# Substitutions in a minibinder against LpqN

The target is lipoprotein LpqN from Microbacterium.

Target sequence: MPEASFPSAAFPAFPAVSLQHPDEWTPRAVVNTLFAVIDDRGADAFSPNVVAGVTRAVGAVTLEQAAAAVQADIAALNEVAPVDAAQVGFDGTPWFVSEFAHLTEAAGTVIQIIAVTVVESGPFTDVIRVTGTSSPADYEQSLPVIRKIIASTRITAG

Starting binder sequence: GVEVIKVKVPKGRTLVVIILPESEFSEEAAERLKAELRRLVEEIKREYPERRETTKGYVIIKAKGRYEFLVLAPSEEVERVLEVVRRV

Computed backbone of the complex, before any changes:
């Protein structure tokens, strides 16, 4: 009887993703993500956070295409203020990084940074997104920390 | 009272977040502020045609007992935004 499996030659393992965070931030499991790290401020305050995720696409996807998809997602947000976008390198790996603010029902205004890169995985491309979130009231303190966490991201092919 | 948070962003711009507590401000007051900020944003866009796409509007979001507004404008125009806000 034929067998299918993951990981396998037909369906490779996802890339290993790591990032560094301050001692006071806590790694946390979040559904449909690889993981998050959070500066837990309790139930009555906004907690700054960084979330790492992956989406596997069939075939080749360029960084430019992944960046365009991120920009389309941002443009589709209700009540968004795009702030900046650029291609940058993290340890020599090219990433596309977008900063923006938008209004959310749950938390009010948030400032977000989405960093995206692509990894070739056999017949697939794995699109890695790392998203940081801060409140406007705390941005001077938390946003630089978030940028450092995002920039520390390293990817090792599976 | 009205809470205003200013976030400096690249290219000489400031993101102005304006919060009106629902306990102190009516929906009518929030709609008036929305209209005034929209008018101001269109004036600023005409004065800075090369920056019109980076000067951005506002929304009333009624969540958790407040109305929130978001204005992205040239930093030199922030006082004009604050003057509009002070009229609420």
């Amino acid at each position: 009887m034929p067998e299918a499996s993951f990981p396998s030659a037909a369906f490779p393992a996802f890339p290993a993703v790591s990032l560094q965070h301050p001692d006071e931030w806590t790694p946390r499991a979040v559904v449909n993500t690889l993981f998050a790290v959070i500066d837990d401020r309790g139930a009555d305050a906004f907690s700054p956070n960084v979330v790492a995720g992956v989406t596997r696409a069939v075939g080749a996807v360029t960084l430019e295409q992944a960046a365009a998809a991120v920009q389309a997602d941002i443009a589709a947000l209700n009540e968004v203020a795009p702030v900046d976008a650029a291609q940058v390198g993290f340890d020599g790996t090219p990433w596309f990084v977008s900063e923006f603010a938008h209004l959310t029902e749950a938390a009010g205004t948030v400032i977000q940074i989405i960093a995206v890169t692509v990894v070739e995985s056999g017949p697939f491309t794995d699109v890695i997104r790392v998203t940081g979130t801060s409140s406007p009231a705390d941005y001077e303190q938390s946003l630089p920390v978030i940028r450092k966490i995002i920039a520390s991201t390293r990817i090792t092919a599976g | 009272g009205v809470e205003v948070i200013k976030v400096k962003v690249p290219k000489g711009r400031t993101l102005v977040v304006i919060i009106l507590p629902e306990s102190e401000f009516s929906e009518e007051a929030a709609e008036r502020l929305k209209a005034e900020l929209r008018r101001l944003v269109e004036e600023i866009k005409r004065e800075y045609p090369e920056r019109r796409e980076t000067t951005k509007g506002y929304v009333i979001i009624k969540a958790k007992g407040r109305y929130e507004f978001l204005v992205l404008a040239p930093s030199e125009e922030v006082e004009r935004v604050l003057e509009v806000v002070r009229r609420v």

All structures and binding outcomes here are predicted by computation, and none is measured.

## The binder's sheet and the loop at position 64

The first mutant combines K6I, R13N, Y58K and E68H, and ranks far lower than the starting template. In the template, binder Arg13 hydrogen-bonds to the backbone of target Val83, and binder Glu68 to target Thr109. Binder Lys6 and Tyr58 only graze the target. The mutant cannot be placed reliably, and no single substitution can be blamed.

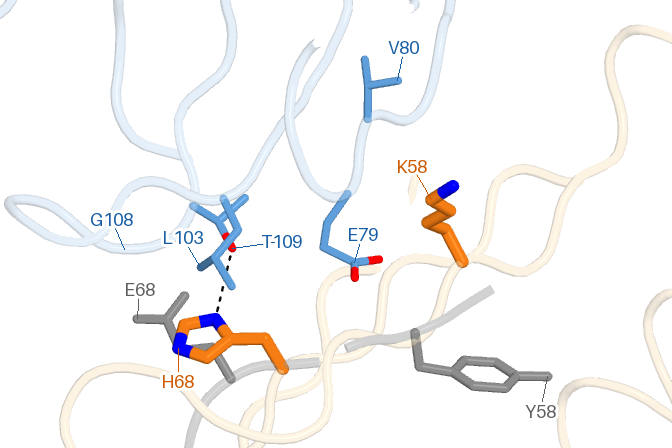
E68H and Y58K near target Glu79, Val80 and Thr109, with old side chains gray, new ones orange and target residues blue. Only one of the repeated predictions is pictured each time, with dashes for its possible hydrogen bonds; the text counts only contacts that most of the models share.

With R13L, L15A, K64I and L70Y, computed binding goes down sharply. Binder Arg13 and Lys64 hydrogen-bond to the target backbone at Val83 and Ala106, which hydrocarbon side chains cannot do. The changes facing target Ala81 and Ala101 may also matter, but the mutant's position is too uncertain to tell.

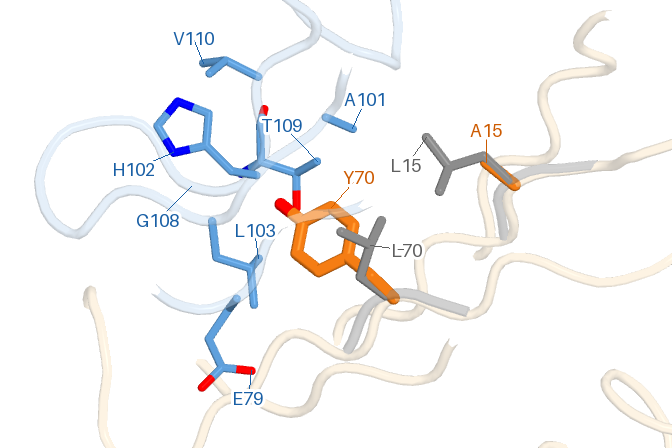
L70Y and L15A, overlaid on the template's pose, near target Ala101, His102 and Leu103.

E68L alone is far less likely to bind, by the model. Binder Glu68 rests against target Leu103 and Gly108 and hydrogen-bonds to both the backbone and side chain of Thr109. Leucine can make neither bond, and no dependable complex emerges, suggesting that this polar anchor holds the binder in place.

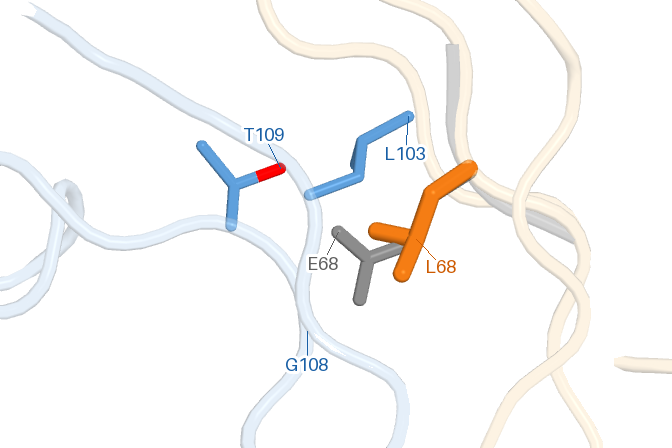
E68L, overlaid on the template's pose, beside target Leu103, Gly108 and Thr109.

K64L gives a large predicted gain and becomes the template. Binder Lys64 touches target Ala106 and bonds to its backbone, whereas Leu64 lies against target Glu105. Elsewhere, binder Pro10 eases away from target Asp84. A less flexible, nonpolar side chain may suit this target loop, though the contacts hardly explain so large a gain.

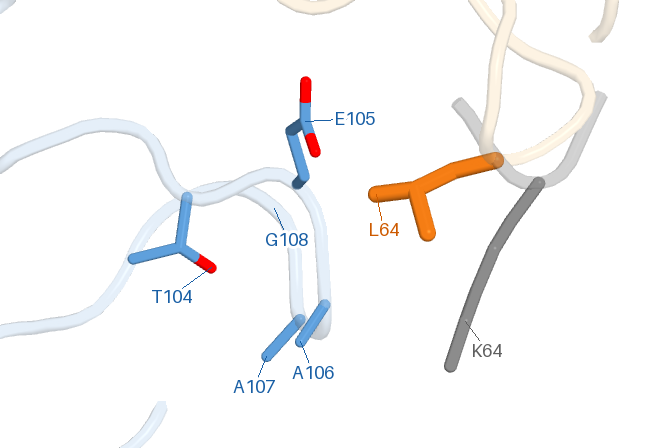
K64L beside the target loop from Thr104 to Gly108.

## Across the sheet, from target Glu79 to Tyr139

Y58F ranks lower. In the current template, binder Tyr58 lies against target Glu79 and Val80 and hydrogen-bonds to the Val80 backbone. Phenylalanine lacks the hydroxyl and keeps no lasting contact, so that bond probably holds the ring in place. Contact with target Glu105 also passes from binder Leu64 to Ala63.

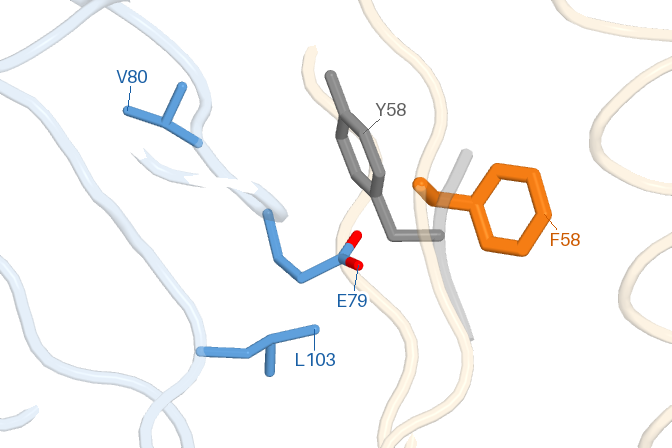
Y58F near target Glu79, Val80 and Leu103.

Together, K6I, Y58R, L64M and E68Y bring a large predicted loss. The mutant has no trustworthy placement. Removing binder Glu68 and its bonds to target Thr109 is a plausible cause, given E68L, but the binder also gives up Tyr58 and Leu64.

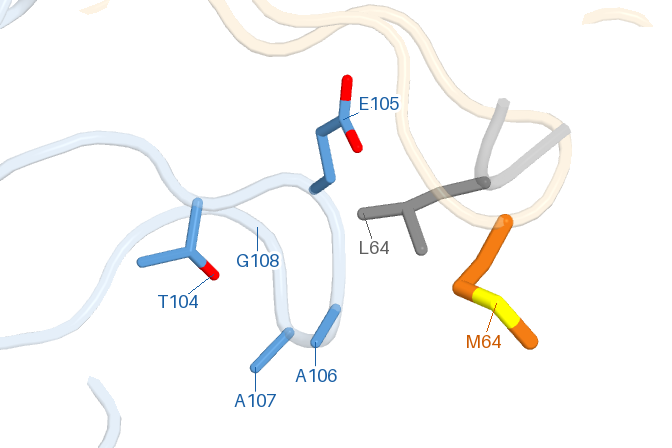
L64M, overlaid on the template's pose, beside target Thr104 to Gly108.

The mutant carrying K8H, R13I, I60Q and L70I is far inferior by the score. It removes the Arg13 side chain that bonds to target Val83, and alters two nonpolar binder contacts: Ile60 with target Glu79 and Leu103, and Leu70 with target Ala81 and Ala101. Its own contacts are uncertain, and the effects cannot be separated.

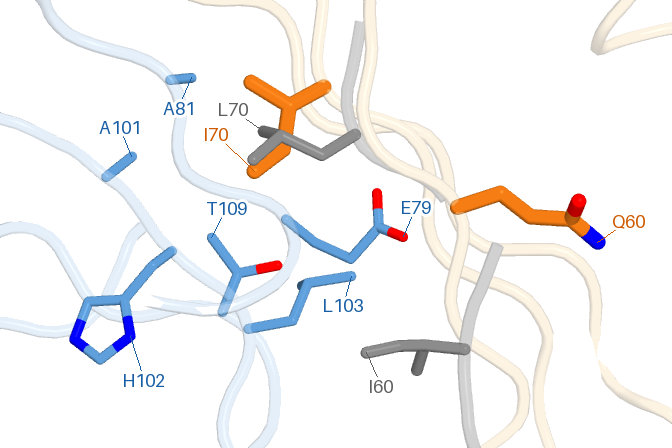
L70I and I60Q near target Glu79, Ala81, Ala101 and Leu103.

V17T sends computed binding steeply down. Binder Val17 nestles against target Thr109 and Pro136, which threonine only brushes, although binder Pro10 regains target Asp84. The two side chains are similar in shape, so the likely cost is a hydroxyl where a methyl group fits.

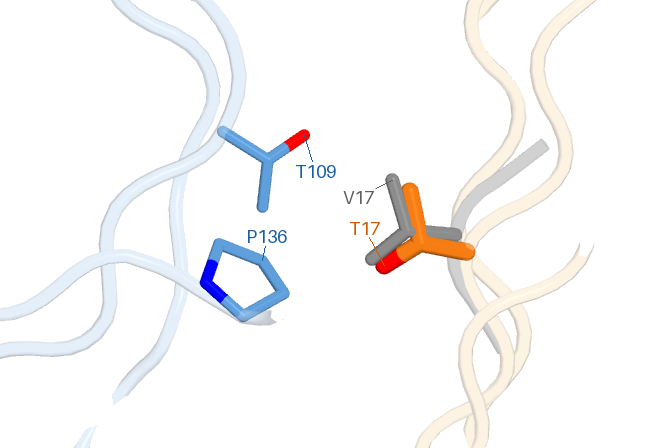
V17T beside target Thr109 and Pro136.

Combining V7N, P10K, Y58F and V59G ranks higher, and all four enter the template. Binder Val7 contacts target Ile111, Pro136 and Tyr139; Asn7 keeps Tyr139 and hydrogen-bonds to the Pro136 backbone. Binder Lys10 forms a salt bridge with target Asp84, while binder Phe58 and Gly59 make only glancing contact. The new polar bonds may outweigh Y58F, earlier a loss on its own, but no substitution can be credited individually.

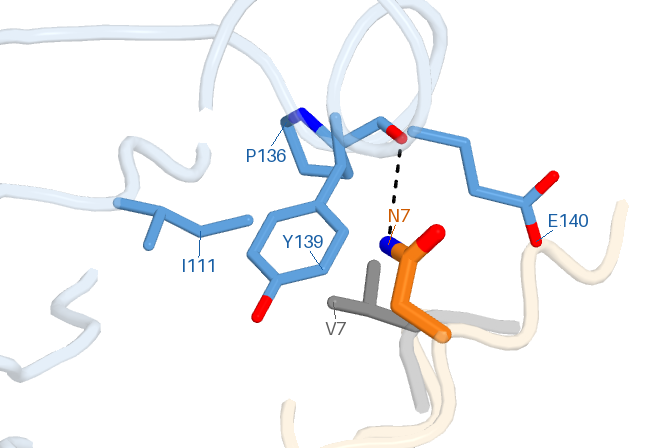
V7N among target Ile111, Pro136, Tyr139 and Glu140.

## The patch around target Ala101 and Leu103

E42R, L64S, E68W and L70Y make the design much less likely to bind, by the model. Binder Glu42, on a helix, has no stable target contact, but binder Leu64, Glu68 and Leu70 all do. No reliable complex results. Loss of the anchor to target Thr109 is again a suspect, so tyrosine at binder position 70 cannot be judged separately.

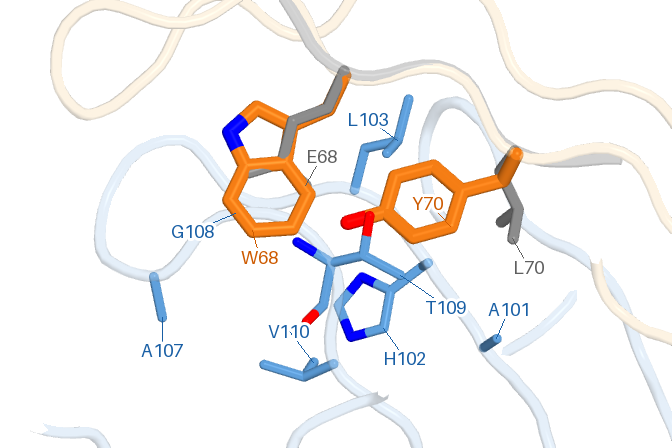
L70Y and E68W, overlaid on the template's pose, near target Ala101, Leu103 and Thr109.

With L70F, computed binding goes up, and the substitution is carried forward. Binder Leu70 meets target Ala81, Ala101, His102 and Leu103. Phenylalanine gives up Ala101 but reaches Glu79 and Val80, so its broad ring seems to cover this surface better. Binder Glu68 also regains target Leu103, while binder Ile61 leaves target Thr104.

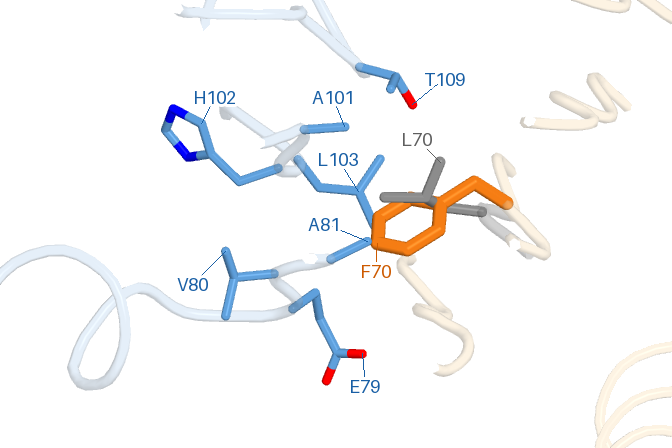
L70F with target Glu79 to Ala81 and Ala101 to Leu103.

L15I ranks far lower. Binder Leu15 sits against target Ala101 and Ile111, whereas isoleucine contacts Tyr139 instead. Binder Phe70 also shifts from target Glu79 and Val80 to Ala101. As the two residues are isomers, branching nearer the backbone probably spoils the fit.

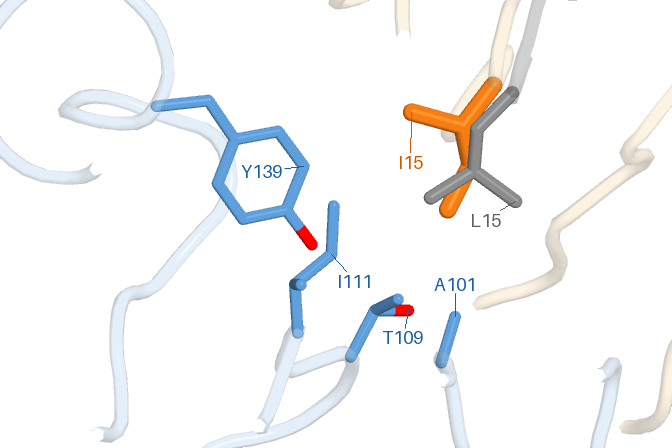
L15I among target Ala101, Thr109, Ile111 and Tyr139.

## The target's Glu79–Asp84 stretch and Pro136 helix

The combination of K10A, K11G, E22R and I60D is superior by the score and becomes the template. Binder Lys10 and Lys11 lose their salt bridges to target Asp84, though Ala10 still touches it. Lys10 also lies near target Arg147, so relief of charge repulsion may contribute. Binder positions 22 and 60 have no persistent contact before or after, and binder Thr55 gains target Ala81. Which change matters most is unresolved.

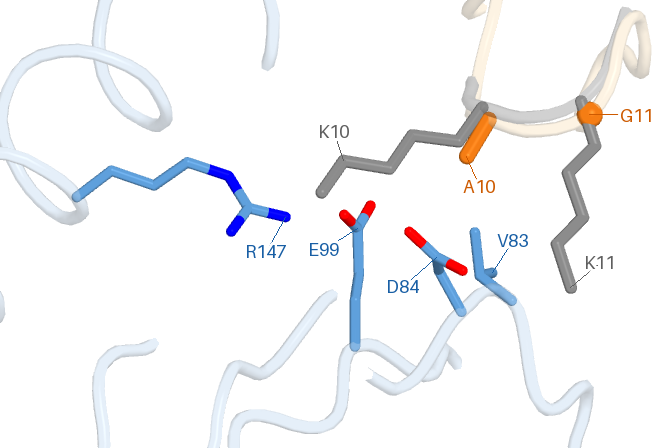
K10A and K11G near target Val83, Asp84, Glu99 and Arg147.

F70I is a predicted loss. Binder Phe70 spans target Glu79, Val80, Ala81 and Leu103, while isoleucine settles on His102, Leu103 and Thr109. The smaller side chain apparently cannot reach the Glu79–Ala81 stretch, consistent with the advantage of phenylalanine over leucine.

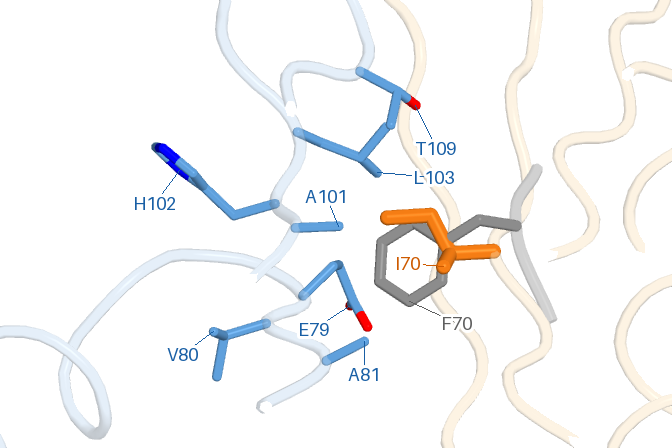
F70I with target Glu79 to Ala81, His102, Leu103 and Thr109.

For I5H, K8A, A10S and R66W, computed binding drops a long way. Binder His5 keeps the contacts of Ile5 with target Pro136 and Ala137, binder Ser10 stays on target Asp84, and the other two positions contact little. Polar histidine may suit that nonpolar patch poorly, but the contacts do not explain the result.

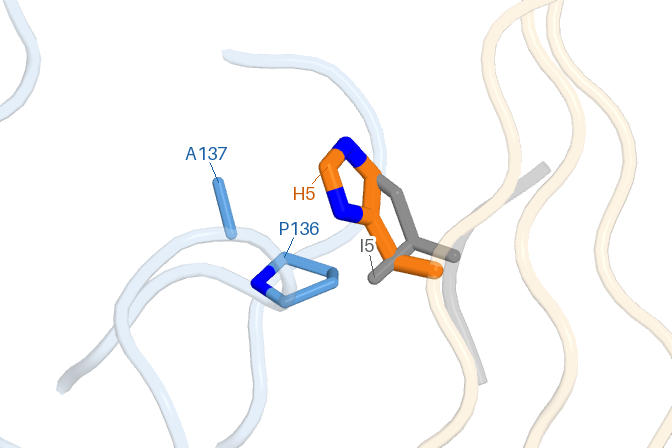
I5H beside target Pro136 and Ala137.

G57N is far inferior by the score. Either residue only skims target Glu79 and Leu103, but neighboring contacts change. Binder Thr55 leaves target Ala81, and target Glu79 loses both its hydrogen bond with the backbone of binder Phe58 and its contact with binder Phe70. Glycine may allow a close approach or backbone shape that asparagine disturbs.

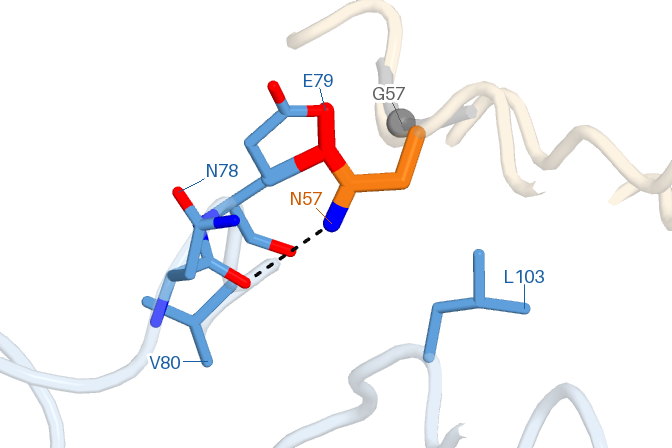
G57N near target Asn78, Glu79, Val80 and Leu103.

## The whole interface

The best design carries V7N, P10A, K11G, E22R, Y58F, V59G, I60D, K64L and L70F. It ranks far higher than the start, and its interface is predicted with confidence.

Final binder sequence: GVEVIKNKVAGGRTLVVIILPRSEFSEEAAERLKAELRRLVEEIKREYPERRETTKGFGDIKALGRYEFFVLAPSEEVERVLEVVRRV

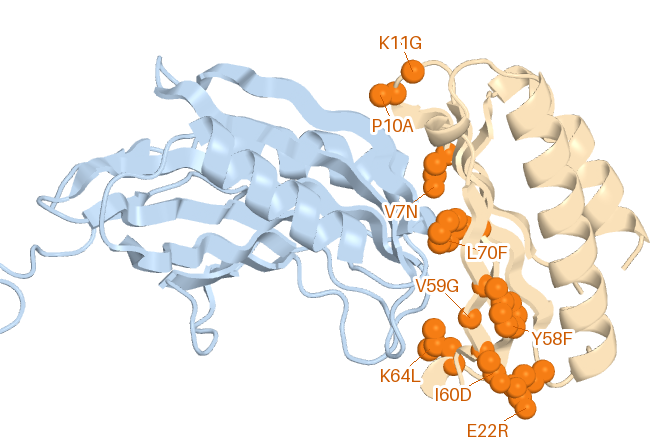
The final complex, with the target pale blue, the binder pale orange and side chains that differ from the start as orange spheres.

The predictions favor a binder sheet with a polar anchor amid closely fitted nonpolar side chains. Single substitutions support binder Glu68 for hydrogen bonds to target Thr109, binder Val17 against target Thr109 and Pro136, and binder Leu15 against target Ala101 and Ile111. They also favor phenylalanine at binder position 70 across target Glu79–Ala81 and Leu103, leucine at 64 beside the target loop, and glycine at 57.

Support is less direct, coming only from combined substitutions, for binder Ile5 and Asn7 at the target's Pro136 helix, binder Arg13 at the target's Val83 backbone, and a small residue at binder position 10. Salt bridges to target Asp84 appear dispensable.

In the binder, the predictions argue against replacing Glu68, adding polarity at 17, using isoleucine at 15 or 70, or enlarging Gly57 to asparagine.